# Nanobody mutations at the surface of a GIY-YIG nuclease superfamily protein

Target, a GIY-YIG nuclease superfamily protein from Hyphomicrobiales: MDGAYVYILKCADGSYYAGTARDGLQRRVDEHNAGSFGGYTALRRPVALVFSQWFERVTDAIAAERQIKGWSRAKRKL

Starting nanobody binder, numbered sequentially along the chain: DVQLVESGGGLVQPGGSLRLSCAASESTISSYSFAWYRQGPGEQRELVAVIFIGDDTLYADSVKGRFTISRDNAKNMVYLLMSNLRPEDTAVYYCNRQGLTPWGQGTQVTVSS

Here is the predicted structure of the unmutated complex.
Amino acid sequence: MDGAYVYILKCADGSYYAGTARDGLQRRVDEHNAGSFGGYTALRRPVALVFSQWFERVTDAIAAERQIKGWSRAKRKL
Amino acid sequence: DVQLVESGGGLVQPGGSLRLSCAASESTISSYSFAWYRQGPGEQRELVAVIFIGDDTLYADSVKGRFTISRDNAKNMVYLLMSNLRPEDTAVYYCNRQGLTPWGQGTQVTVSS
């Protein structure tokens, strides 16, 4: 149906990035590592998938992503 | 083919502690990340804590310093130790595994005087 993953990547600097993907989770990770999204992950390559959770509704995945992005650790180096 | 069963909830006074358990039916939990979620009355399900492969952890700001996620690979158990509980921690708590979609029944935690 219209589901999506929320996912967390660990970046090369030890920081975390959260995103959503409707399908092709490995393809999404490959796109980050190719620099296709620019920005945060492109500057901190390589990135590795460390968590994912499927939600049957894409809106639930987006809500989870927003929650994780509000966490200080998900966006920070340490 | 994997089922996760939550337990350990109950009624506790503010400031109290509980340890929640998540029993996995499979024997290789060390190969996966796990997370605890919670859902209060009339609220969306909120991510609380994550334990990654290699045992790094992340916590929601609202529970950081009070809750600890851990696992025992030999027993196929994931835990959430909750300390200094507050009324706003009242919720049904769920565990889930990286890549696994079905939600369990959850376990009710009620913090009330």

Every structure and binding outcome here came from computation rather than experiment.

## CDR2 and CDR3 against the target's strands

V50Y lowered the predicted affinity relative to the starting design, which remained the incumbent. Binder Val50, in CDR2, had rested against target Phe51, whereas the tyrosine variant could not be placed reliably. The large phenol ring probably did not fit there.

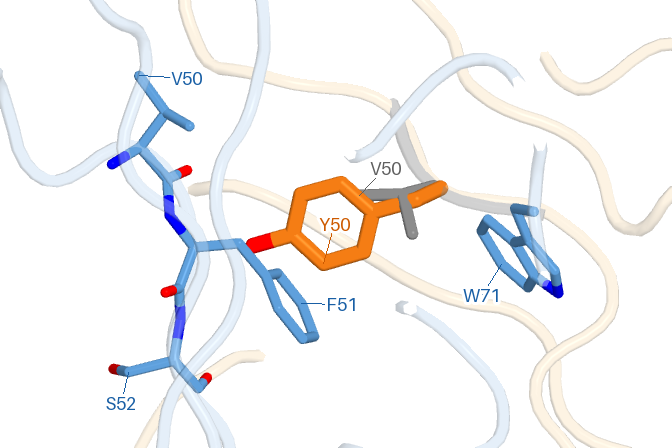
V50Y overlaid on the earlier pose near target Val50, Phe51 and Trp71, with the old side chain gray, the new one orange and target residues blue. Throughout, dashed lines are the polar contacts of just the one model drawn; the text counts only contacts that most of the models share.

Predicted binding after T101R was better than the incumbent's, and the mutation was kept. In CDR3, binder Thr101 had leaned on target Trp54. Arginine preserved that contact and added a hydrogen bond to target Tyr5, plausibly because its long chain can lie along a ring while its polar tip reaches farther.

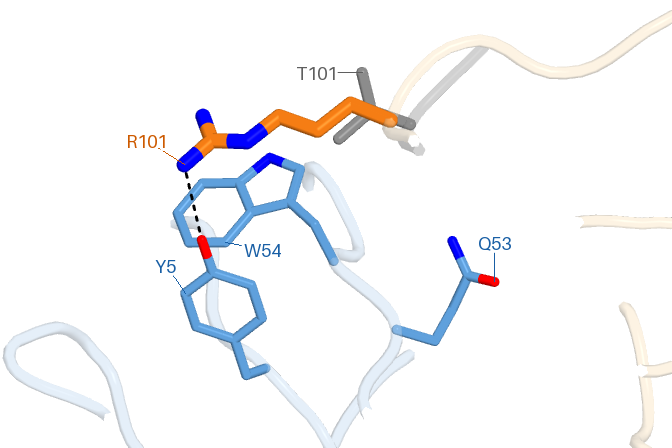
T101R with target Tyr5, Gln53 and Trp54.

The predicted effect of Q98E was to make binding neither stronger nor weaker, so it was not retained. Glutamine and glutamate are similar in shape, and both lay against target Phe51 from this CDR3 position. The added charge apparently mattered little.

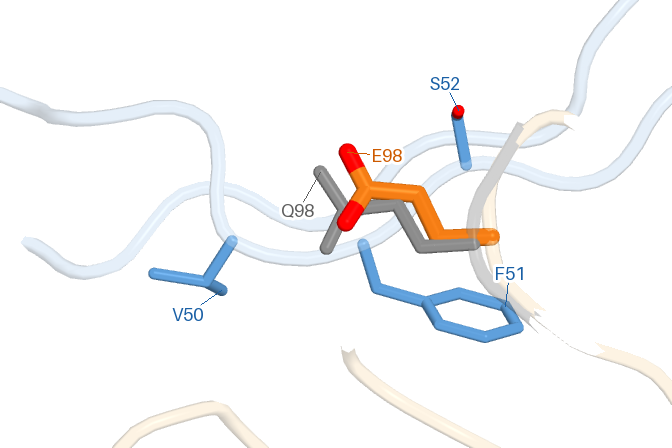
Q98E with target Val50, Phe51 and Ser52.

The D56R variant showed reduced predicted binding and was dropped. Binder Asp56, in CDR2, had formed a salt bridge with target Lys10, hydrogen-bonded to target Tyr16 and touched target Leu78. Arginine yielded no dependable model, perhaps because it put a positive charge beside the lysine.

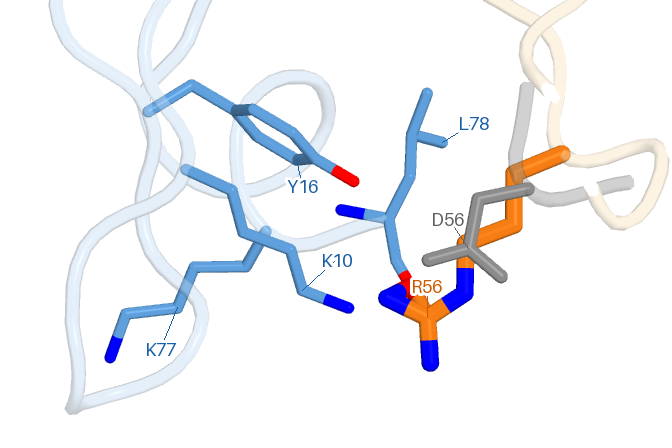
D56R with target Lys10, Tyr16, Lys77 and Leu78.

V50I raised the predicted affinity and joined T101R in the incumbent. Binder Ile50 met target Phe51 just as valine had, so no new partner explained the gain. One extra methylene may have filled the space more snugly without tyrosine's bulk.

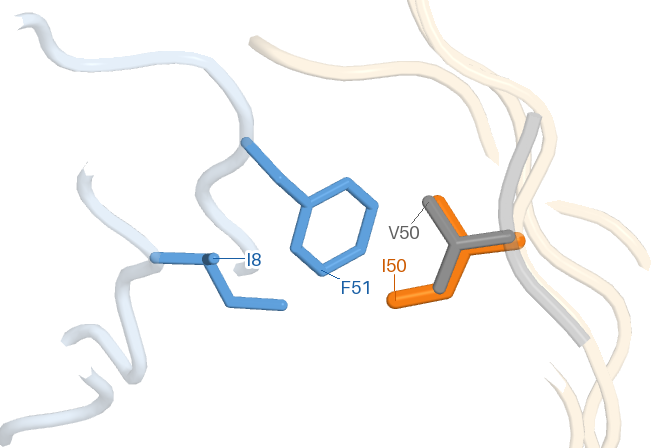
V50I with target Ile8 and Phe51.

## The far end of CDR2 and the neighbouring loop positions

After T57V, predicted binding was on par with the incumbent's, and threonine stayed. Binder Thr57 had only grazed target Leu78, and valine found no lasting partner, as might be expected at the margin of an interface. Nearby, binder Asp61 left target Trp71, and binder Lys64 came against the like-charged target Lys75.

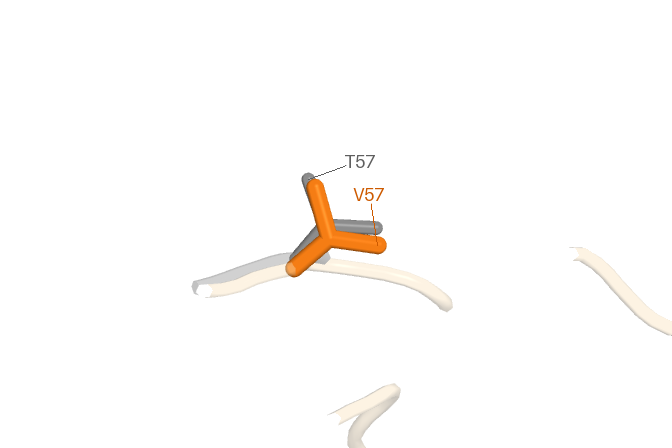
T57V, with no target residue near enough to be drawn.

I50Y/D56I/R101K was predicted to make binding much weaker, and the incumbent stood. No credible complex emerged. Before mutation, binder Ile50 had touched target Phe51, binder Asp56 had paired with target Lys10, and binder Arg101 had engaged target Tyr5 and Trp54. Tyrosine had already fared poorly alone, and isoleucine cannot form a salt bridge, but the three contributions could not be separated.

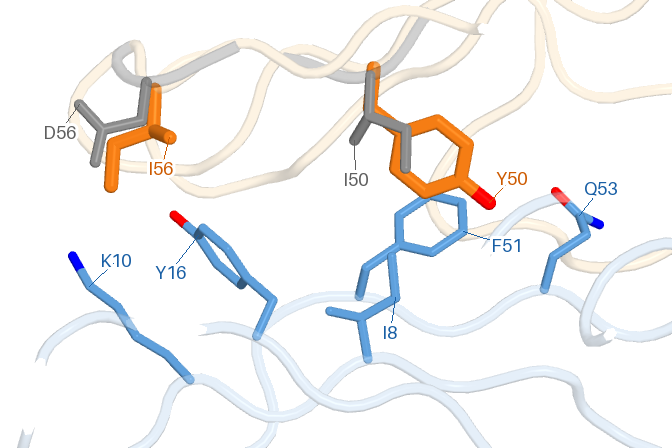
I50Y and D56I overlaid on the earlier pose, with target Ile8, Lys10, Tyr16, Phe51 and Gln53.

The Y59D variant showed essentially unchanged predicted binding and was set aside. Tyrosine and aspartate at this CDR2 position both merely brushed target Trp71, although binder Asp61 lost its contact with that ring. Tolerance of so different a side chain suggested that Tyr59 contributed little.

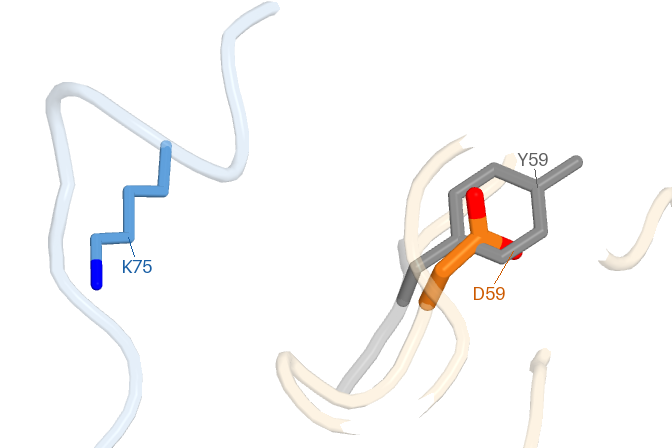
Y59D with target Lys75.

Q98E, now tried with Ile50 present, left the predicted affinity level and was again not kept. Binder residue 98 still lay against target Phe51. The backbone of binder Leu100 gained a hydrogen bond to target Gln53, without evident benefit.

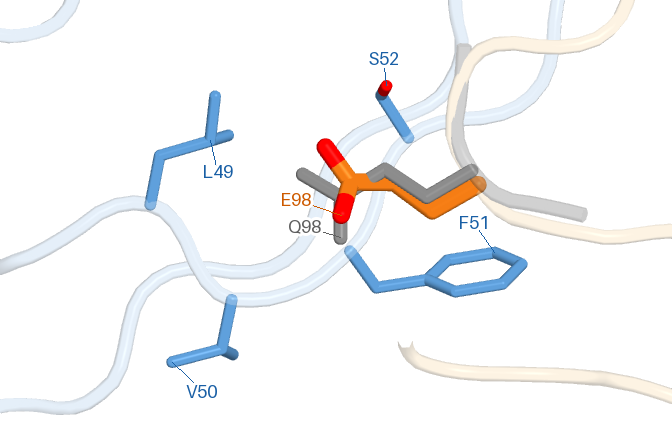
Q98E with target Leu49, Val50, Phe51 and Ser52.

## Around target Val50 and Phe51

With F52L, modelled binding was better than the incumbent's, and this variant took its place. Binder Phe52, in CDR2, had touched target Ile8, Tyr16, Val50 and Phe51, and leucine kept all but Ile8. Meanwhile, binder Ile50 reached target Ile68 and Trp71, and binder Ile53 formed a backbone-to-backbone hydrogen bond with target Val50.

Binder Ser33 gave up its hydrogen bond to the backbone of target Val50, and binder Asp61 left target Trp71. The smaller hydrophobic side chain may have let CDR2 settle closer, benefiting its neighbours enough to outweigh those losses.

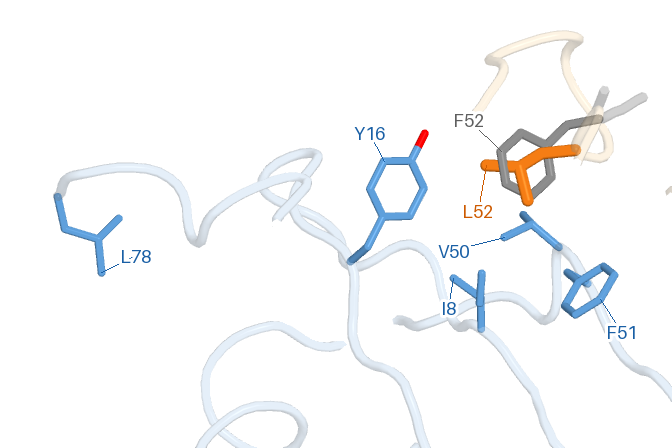
F52L with target Ile8, Tyr16, Val50, Phe51 and Leu78.

The predicted effect of S33L/L58V/Y59L was to make binding far weaker, so none of it was carried forward. Binder Ser33, in CDR1, had sat against target Phe51, while binder Leu58 rested on target Trp71 and binder Tyr59 skimmed it. The variant had no trustworthy pose. Crowding at position 33 or a shorter reach at position 58 could have contributed, but neither was isolated.

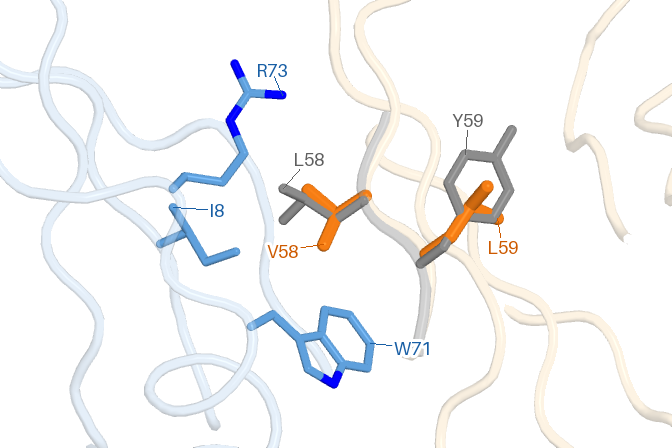
L58V and Y59L overlaid on the earlier pose, with target Ile8, Trp71 and Arg73.

The S33G/Q98G/G99E variant showed improved predicted binding and became the incumbent. Binder Gly33 only grazed target Val50 and Phe51, loosening serine's contact with the latter. In CDR3, binder Gln98 had lightly touched target Leu49 through Ser52, whereas Gly98 made backbone-to-backbone hydrogen bonds with target Ser52 and Trp54, and its backbone also bonded to target Gln53. Glycine's flexibility may have let the loop pair with that strand.

Binder Gly99 had scarcely met target Ser52, but Glu99 hydrogen-bonded to target Tyr5. Binder Arg101 exchanged its own bond to that tyrosine for a salt bridge with target Glu56, and binder Gln44 lost a hydrogen bond to target Asp60. The gain belonged to the mutations as a set.

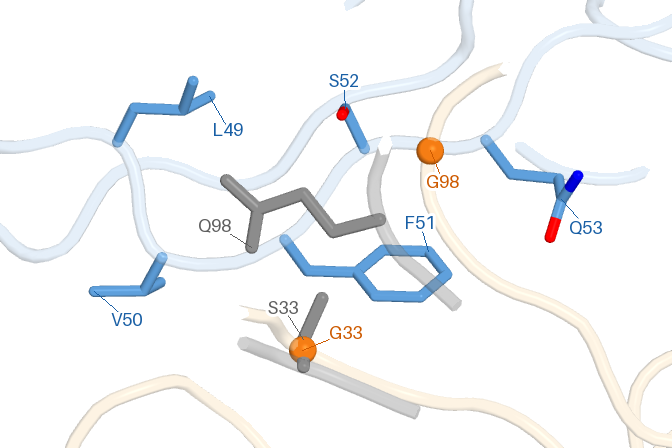
Q98G and S33G with target Leu49, Val50, Phe51, Ser52 and Gln53.

G33F sent the predicted affinity sharply down, and glycine stayed. Binder Gly33 had lain just within reach of target Val50 and Phe51, but phenylalanine left the binding pose unresolved. This single mutation suggested that there was little room here, consistent with the earlier variant containing Leu33.

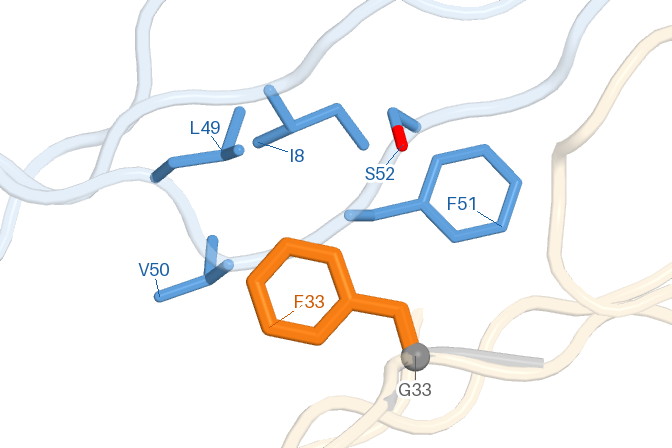
G33F overlaid on the earlier pose, with target Ile8, Leu49, Val50, Phe51 and Ser52.

After A35L/I50Y/L52K, predicted binding was far worse than the incumbent's, and the variant was discarded. Binder Ala35 in CDR1 had touched target Phe51, binder Ile50 had met target Phe51, Ile68 and Trp71, and binder Leu52 had covered target Tyr16 and Val50. No reliable pose remained. Adding both bulk and charge to this hydrophobic patch probably disrupted it.

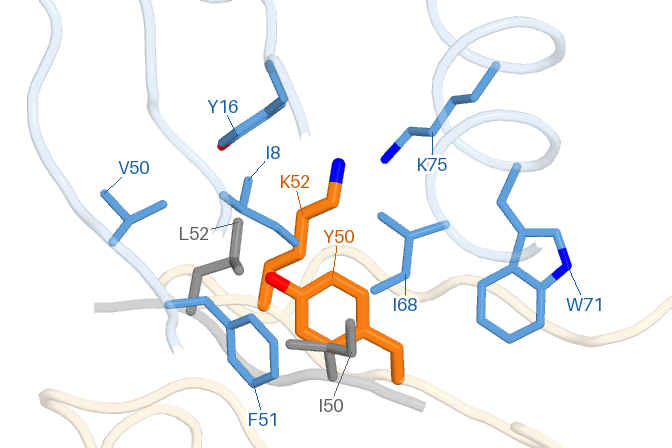
I50Y and L52K with target Ile8, Tyr16, Val50, Phe51, Ile68, Trp71 and Lys75.

## The base of CDR3 and the flanks of the hydrophobic patch

I53L/N96G/R97K was predicted to weaken binding, and the incumbent was unchanged. Binder Leu53 kept isoleucine's packing and backbone bond with target Val50, binder Lys97 kept arginine's backbone bond to target Gln53, and binder Leu52 gained contact with target Ile8. However, binder Asn96 had pressed against target Gln53, which Gly96 hardly reached. That lost packing was a plausible cause, though it was not tested alone.

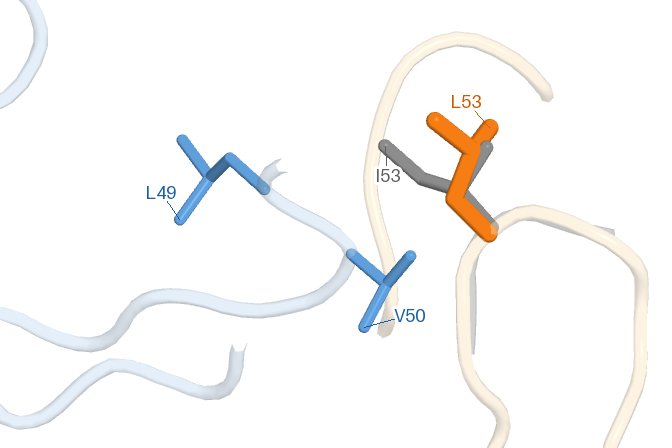
I53L with target Leu49 and Val50.

The F34M/I50V/Y59W variant showed greatly reduced predicted binding and was not adopted. In CDR1, binder Met34 skimmed target Phe51 as phenylalanine had. Binder Val50 kept target Phe51 and Trp71 but lost Ile68, and binder Trp59 rested on target Leu78 where tyrosine had brushed target Trp71. The salt bridge from binder Arg101 to target Glu56 also disappeared. These changes did not clearly explain so large a drop; residue 34 usually points into a nanobody's core, so altered loop support may have contributed.

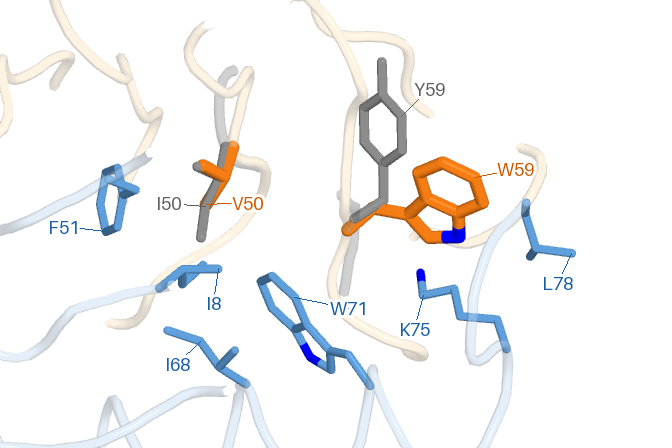
I50V and Y59W with target Ile8, Phe51, Ile68, Trp71, Lys75 and Leu78.

## The interface as a whole

The best design carried S33G/V50I/F52L/Q98G/G99E/T101R. It had a confidently modelled interface and was predicted to bind far better than the starting nanobody.

Final sequence: DVQLVESGGGLVQPGGSLRLSCAASESTISSYGFAWYRQGPGEQRELVAIILIGDDTLYADSVKGRFTISRDNAKNMVYLLMSNLRPEDTAVYYCNRGELRPWGQGTQVTVSS

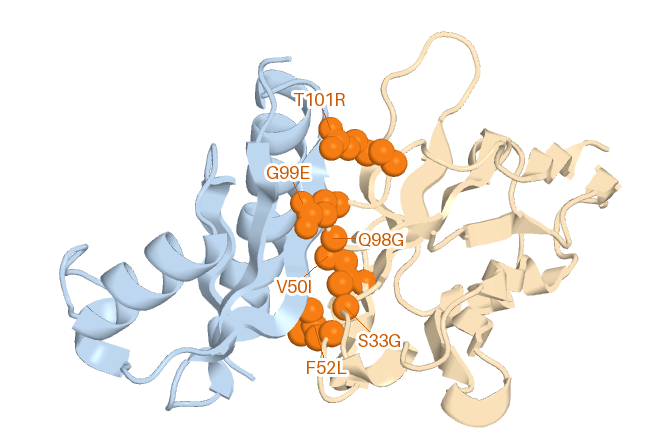
The final complex, with the target pale blue, the binder pale orange and side chains that differ from the start as orange spheres.

The predictions favored moderately sized hydrophobic side chains over target Tyr16, Val50, Phe51, Ile68 and Trp71. Isoleucine suited binder position 50 and leucine position 52, supported by binder Ala35, Leu47, Ile53, Leu58 and Ala60. Binder position 33 appeared to need a very small residue.

Along the target strand from Ser52 to Phe55, the favored arrangement paired binder Gly98 with the backbone, while binder Tyr37, Asn96, Arg97 and Trp103 gathered around target Gln53. Charged side chains served best where they had polar partners: binder Asp56 with target Lys10 and Tyr16, binder Glu99 with target Tyr5, and binder Arg101 with target Glu56 while resting on target Trp54.

The predictions argued against tyrosine at binder position 50, phenylalanine at 33 and arginine at 56. Combinations that put lysine at 52 or removed the side chain at 96 also fared poorly, while single changes at the peripheral positions 57 and 59 offered no predicted gain.